# Designing an antibody against a regulator of polyketide synthase expression

The target is a regulator of polyketide synthase expression from Mycolicibacterium chitae.

Target sequence: MLGPLALDSPEAERLRSTLRAYYACGGSKVAASSTLLVHEKTVAYRLRQASRQLGVSIDDHRVDTEAALSVLSVMR

Starting antibody Fv, with heavy (HC) and light (LC) chains each numbered sequentially: VH: EVQLVESGGGLVQPGGSLRLSCAASGYTSSDAEVNWVRQAPGKGLEWVGRINPSTGVSQYSGKFKGRFTISADTSKNTAYLQMNSLRAEDTAVYYCARTTYIDDEPDVVWGQGTLVTVSS VL: DIQMTQSPSSLSASVGDRVTITCRSSQSIYTRSFGDDLEWYQQKPGKAPKLLIYKASELQSGVPSRFSGSGSGTDFTLTISSLQPEDFATYYCFQDGVTTDTFGQGTKVEIK

Co-folded model of the target and the binder:
């Protein structure tokens, strides 16, 4: 499901954290950027990279993606 | 300034294989995507696939799935296109294009292209 | 793969003419996260393509303001407000998708 996003690396964790914030903020990049304390453009960049690694639209596959992120955070 | 040079093109027989290289020089970002695009003589542009060299994640046009493989060697700043089971219809100029995003604006650098001719 | 269909396939025009090229996708390319990731490229014979427009309507740095892009969803347009001698070329639309990208078939703009 998560593919490379499941890797235990700082790079993958930044992308996962950004996705979680994006989803928690109802799909708002502006709100996610405030939560993460980064520029909105950094959020946009990270979301593009996450989309590439998932191989699916992050907006169309929210439920499955968000569930997979939640499972991974509990197991660690 | 980033410059890209494709190499490895040439004449190959049908059924043969060929590996193209796309070498980058100058300052490069680790967050780039490298795309392969081809153009048959007198025809339009056709997207082949891409790779993010830092993650190894690649995507392909369904038209080429199973015959072409894209890889990268970050230590050499080089991406590769491995082409197998070549057919006459694969005759084309092959370009690589490197895209980075600055403030969500794409910055695209193209190589000059390398010609692959598939003929007996 | 999303199909991108350009119209017309070719056209003849004179310097100073207003030129309009359309591009239609087989399905909407809009996303909430990225908008319409539609690009327009120019290619002259023997040269690599040059990016003109990104995100359907944003002019790439260094591209003359006579070029503009518009549209959303499935229907997109490239406009050259006053054709110049250096604008005789082939133009391609390009969608930057999540999994696959697609070029349109191209529109050749020739001297009348």

Every structure and binding outcome here is a prediction from modeled complexes, not a measurement.

## Around the target's Arg48 and Arg52

When you put HC R50Y and HC T55S into the binder, predicted affinity falls sharply. HC Arg50 starts out against the target's Arg52, despite their like charges, while HC Thr55 only grazes target Gln53. The variant cannot be placed reliably, so we have no new contacts to explain the loss.

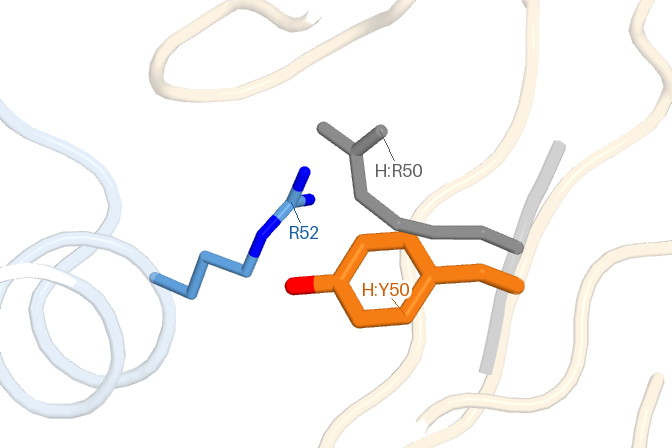
HC R50Y near Arg52, with the old side chain gray, the new one orange and the target blue. Here and below, any dashes link polar atoms that lie close in one sampled model; the text counts only contacts that most of the models share.

HC R50I with HC Y101E is predicted to be very unfavorable for binding. This pair removes both the arginine beside target Arg52 and the ring resting on target Arg48. Again, no dependable complex emerges.

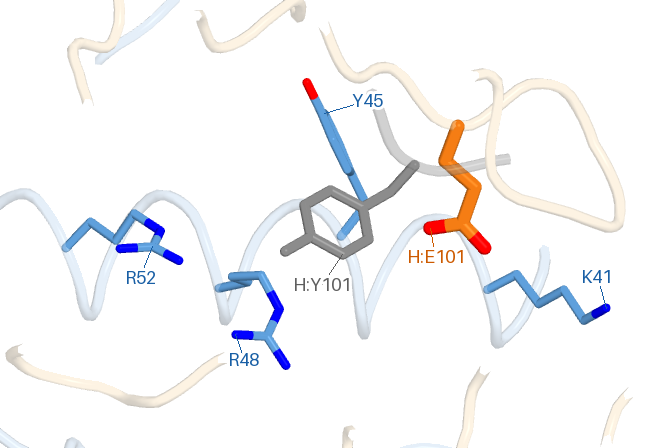
HC Y101E with the target's Lys41, Tyr45, Arg48 and Arg52.

For HC I102Y with LC R32N, predicted affinity is essentially unaltered. Neither residue at HC 102 holds a steady contact. LC Asn32 gives up the arginine's hydrogen bond to the backbone of target Gly26, but the pose shifts and HC Asp31 gains a salt bridge to target Lys41, perhaps compensating.

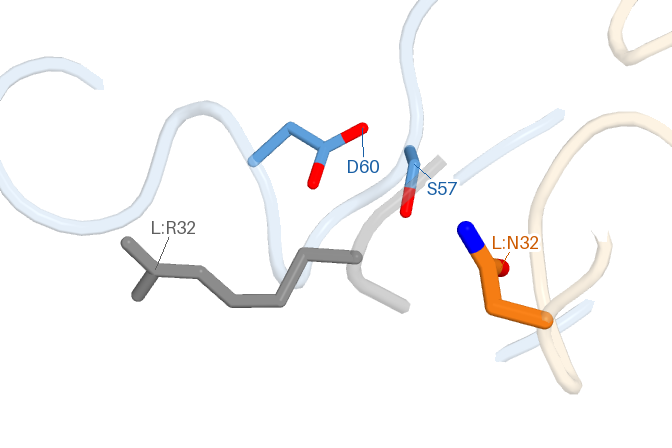
LC R32N with target Ser57 and Asp60, the old binder laid onto the new pose.

HC R50P with LC D37L leaves predicted affinity far below that of the working design, still our starting antibody. Leucine cannot keep LC Asp37's salt bridge to target Arg48, and proline may distort the heavy-chain backbone. Without a credible pose, these remain inferences.

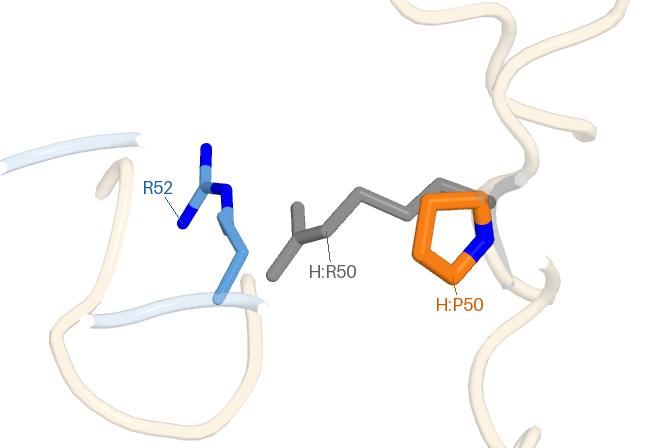
HC R50P near target Arg52, the variant laid onto the earlier design's pose.

## The light-chain loops

With HC D103E and LC R32I, predicted affinity holds. The longer acid still leans on target Lys41, and LC Ile32 trades contacts with target Gly26 and Gly27 for one with Asp59. So far, LC Arg32 looks replaceable.

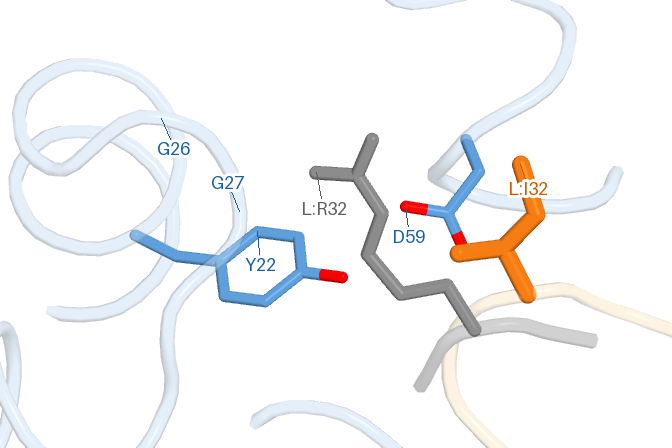
LC R32I with the target's Tyr22, Gly26, Gly27 and Asp59.

LC K55L with LC V98N is favorable for predicted binding. Leucine removes a positive charge near target Arg48, plausibly easing repulsion. LC Asn98 gives up valine's packing against target Gly55 and Val56 and only skims the nearby helix. Elsewhere, HC Asp31 gains a salt bridge to target Arg14, while HC Asp104 loses one to Arg48. Both mutations enter the working design.

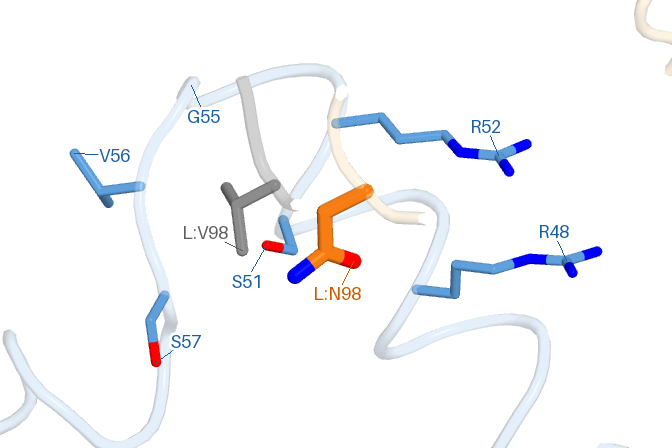
LC V98N with target Arg48, Ser51, Arg52 and Gly55 through Ser57.

Modeled affinity is compromised by LC R32S with LC G35A. In the working design, LC Arg32 hydrogen-bonds to the backbone of target Gly26 and Gly27; serine loses those bonds, though it makes one to Asp59. LC 35 just brushes target Lys29 either way. Since arginine was dispensable earlier, the cost may reflect the changed background or the loss of a flexible glycine.

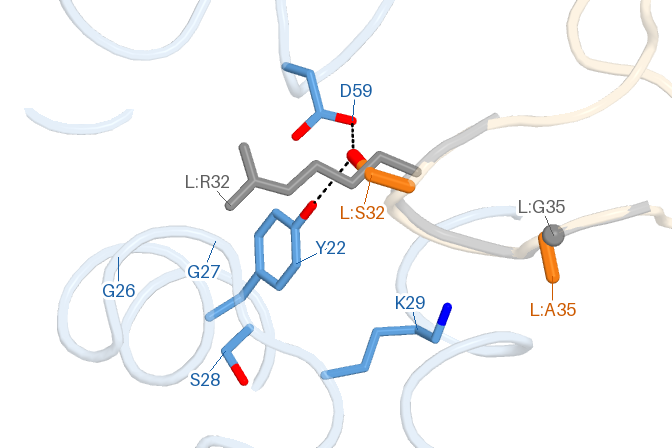
LC R32S and LC G35A with target Tyr22, Gly26 through Lys29, and Asp59.

Next, LC L55K with LC E58S diminishes predicted affinity. Lysine brings positive charge back beside target Arg48, and serine loses LC Glu58's salt bridge to target Lys41. The pose shifts, and the heavy chain lets go of target Glu11 and Arg14. Both mutations make the binder more positive opposite basic residues, so either could contribute.

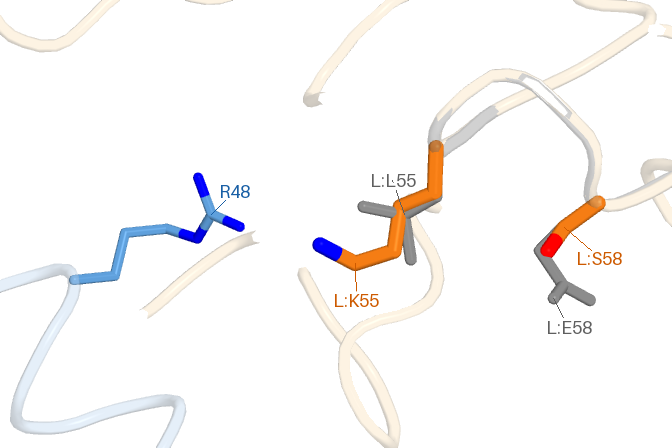
LC L55K and LC E58S with target Arg48, the old binder laid onto the new pose.

Put in LC D37R and LC E58L, and predicted affinity drops steeply. The original acids pair with target Arg48 and Lys41, respectively. We get no trustworthy pose, but removing both and setting arginine opposite arginine is a likely cause.

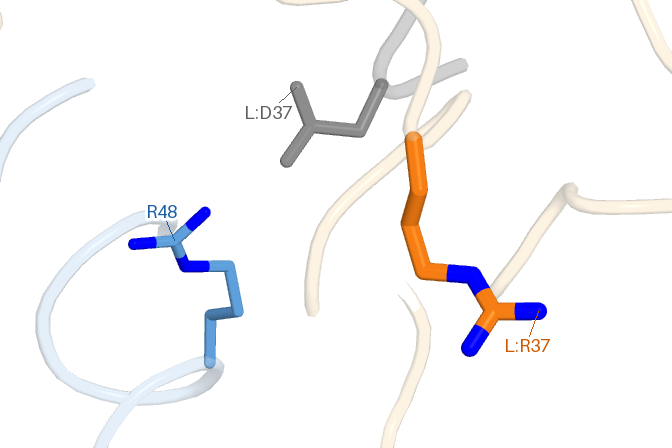
LC D37R with the target's Arg48.

HC R50P with LC S33Y is also strongly unfavorable for predicted binding, and yields no reliable complex. Little LC Ser33 nestles against target Leu47 and Ile58, where tyrosine may not fit. But every replacement of HC Arg50 has accompanied a large loss, so we cannot single out the tyrosine.

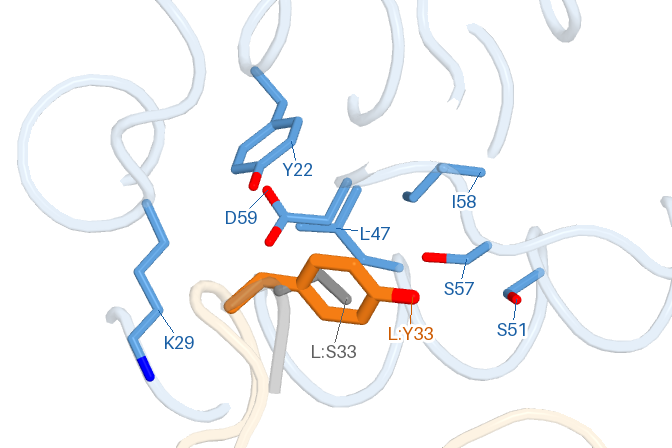
LC S33Y with target residues including Tyr22, Leu47, Ile58 and Asp59.

## The heavy-chain loops along the target's helices

For HC T55G with LC L55Y, computed affinity is about unchanged. Glycine loses threonine's hydrogen bond to target Gln53 and most of its contact with Pro4. Meanwhile, LC Tyr55 settles against target Lys41, which leucine hardly reached. The effects may cancel.

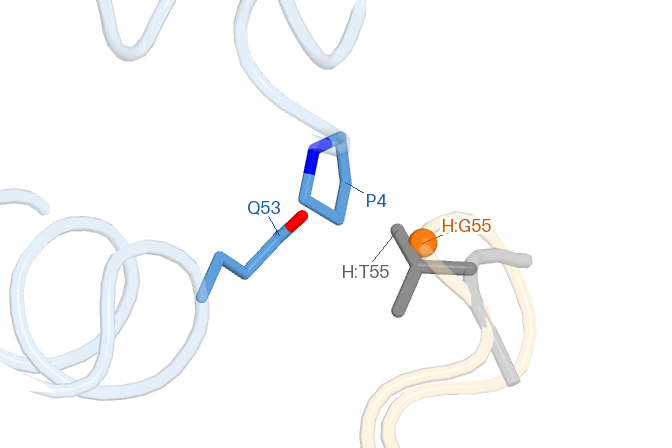
HC T55G with the target's Pro4 and Gln53.

HC Y101H with LC D37E likewise retains the working design's predicted affinity. Histidine keeps a ring against target Tyr45 but drops the hydrogen bond to Arg48, while glutamate preserves the salt bridge to that arginine. The tyrosine hydroxyl appears expendable.

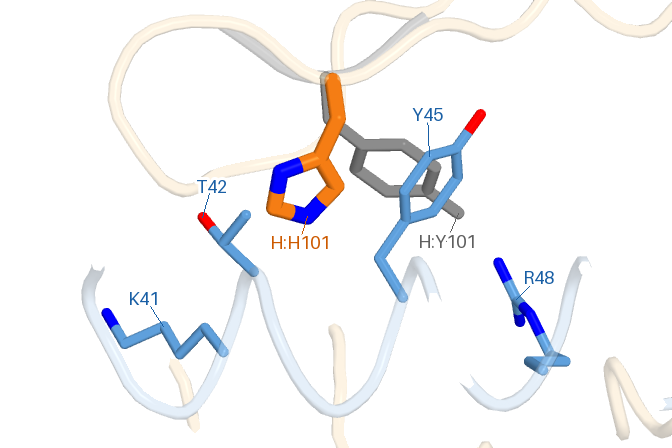
HC Y101H with the target's Lys41, Thr42, Tyr45 and Arg48.

When you introduce HC D31E and HC Y101F, predicted affinity rises. Glutamate keeps the salt bridge to target Arg14 and also touches Glu11. Phenylalanine forgoes the hydrogen bond to target Arg48 but lies against Lys41 and Thr42 as well as Tyr45, suggesting that this helix face suits a nonpolar ring. We carry both forward, without knowing which matters more.

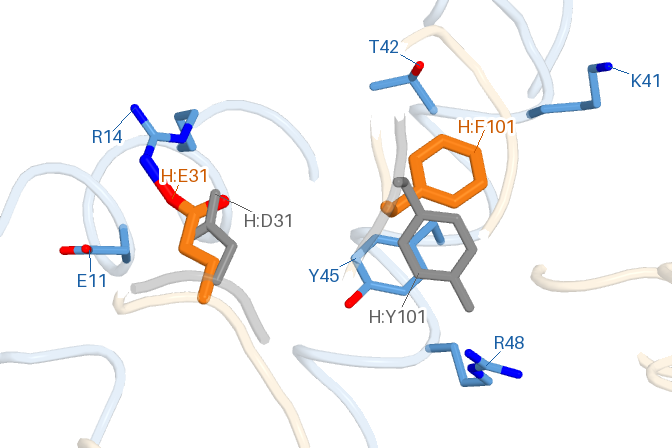
HC D31E and HC Y101F with target Glu11, Arg14, Lys41, Thr42, Tyr45 and Arg48.

HC N52F with LC E58F is predicted to be unfavorable. HC Phe52 adds target Arg52 to the existing Gln53 contact, but HC Glu33 loses its hydrogen bond to target Gln49, possibly through crowding. LC Phe58 still touches target Lys41, yet cannot form the salt bridge.

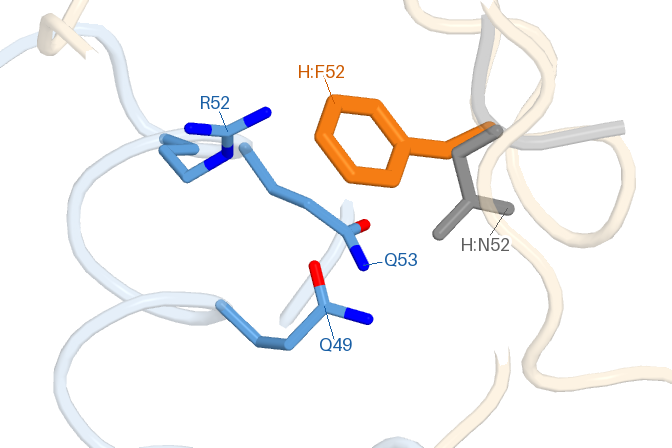
HC N52F with the target's Gln49, Arg52 and Gln53.

## The light chain from target Arg48 to Ser57

Predicted affinity improves with LC D37S and LC N98I. Serine swaps the salt bridge to target Arg48 for a hydrogen bond, so LC 37 apparently needs no charge. Isoleucine fits against target Ser51, Val56 and Ser57, plausibly burying more surface than the loosely held asparagine. LC Asp101 also takes over from LC Asp96 in pairing with target Arg52. Both mutations join the working design.

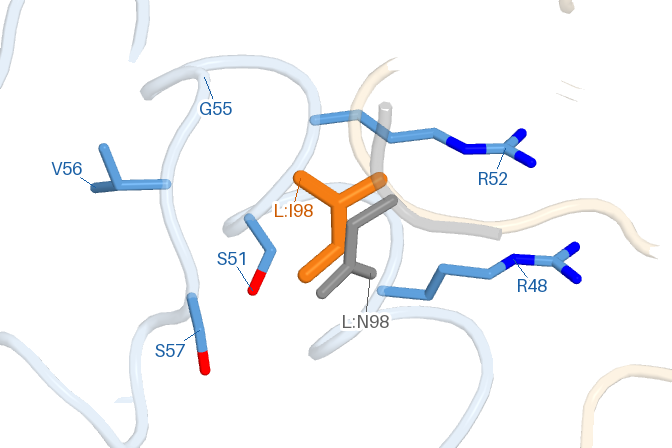
LC N98I with target Arg48, Ser51, Arg52 and Gly55 through Ser57.

LC S37Y with LC D96Y lowers predicted affinity relative to the working design. Both rings lie against target Arg48, and LC Tyr37 hydrogen-bonds to the backbone of target Ala44 and Tyr45. But Arg48 loses serine's hydrogen bond and aspartate's salt bridge, and HC Glu33 comes away from target Gln49. The added bulk seems a poor exchange for those polar contacts.

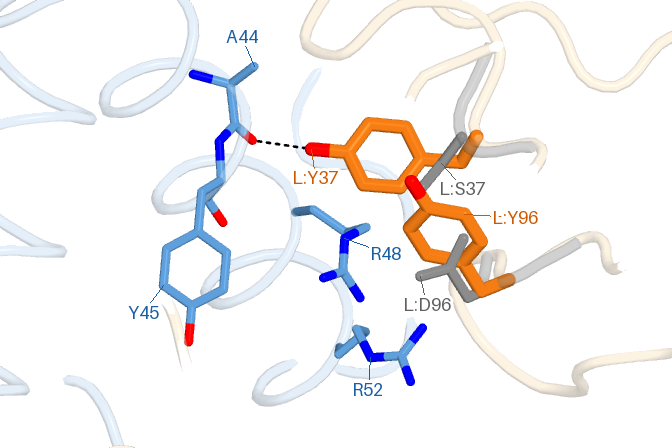
LC S37Y and LC D96Y with the target's Ala44, Tyr45, Arg48 and Arg52.

## What this target wants

The best design carries HC D31E and Y101F with LC D37S, K55L and V98I, the last reached by way of asparagine. It is predicted to bind far better than the start, with moderate confidence in the modeled interface.

Final sequence: VH: EVQLVESGGGLVQPGGSLRLSCAASGYTSSEAEVNWVRQAPGKGLEWVGRINPSTGVSQYSGKFKGRFTISADTSKNTAYLQMNSLRAEDTAVYYCARTTFIDDEPDVVWGQGTLVTVSS VL: DIQMTQSPSSLSASVGDRVTITCRSSQSIYTRSFGDSLEWYQQKPGKAPKLLIYLASELQSGVPSRFSGSGSGTDFTLTISSLQPEDFATYYCFQDGITTDTFGQGTKVEIK

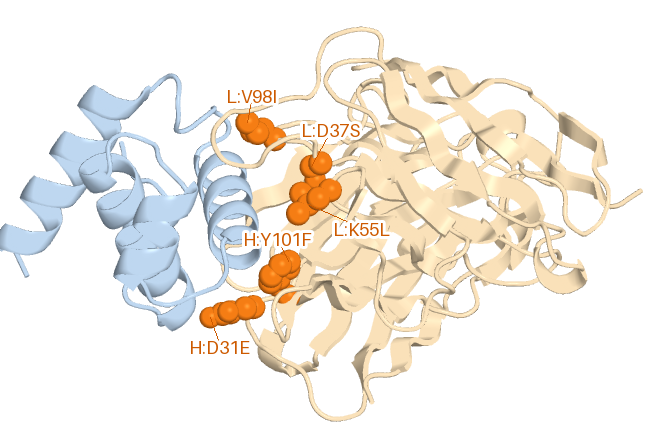
The final complex, target pale blue and binder pale orange, with side chains that differ from the start as orange spheres.

The predictions favor acids facing the target's basic residues: HC Glu31 at Arg14, HC Glu33 and LC Asp101 at Arg52, LC Asp96 at Arg48, and LC Glu58 at Lys41. Near target Arg48, they also favor a small polar or acidic residue at LC 37 and an uncharged one at LC 55.

Around those charges, the models prefer a nonpolar ring at HC 101 against target Tyr45 and a branched hydrophobe at LC 98 against target Val56. LC Arg32 and LC Ser33 hold the target's loops near Gly26 and Asp59.

Every mutation came in a pair, so the cautions are inferences. The predictions argue against adding positive charge near target Arg48, removing LC Glu58, or putting bulky rings at HC 52 or LC 33, 37 and 96. They also favor keeping HC Arg50: despite the like charge beside it, no variant lacking it gives a convincing complex.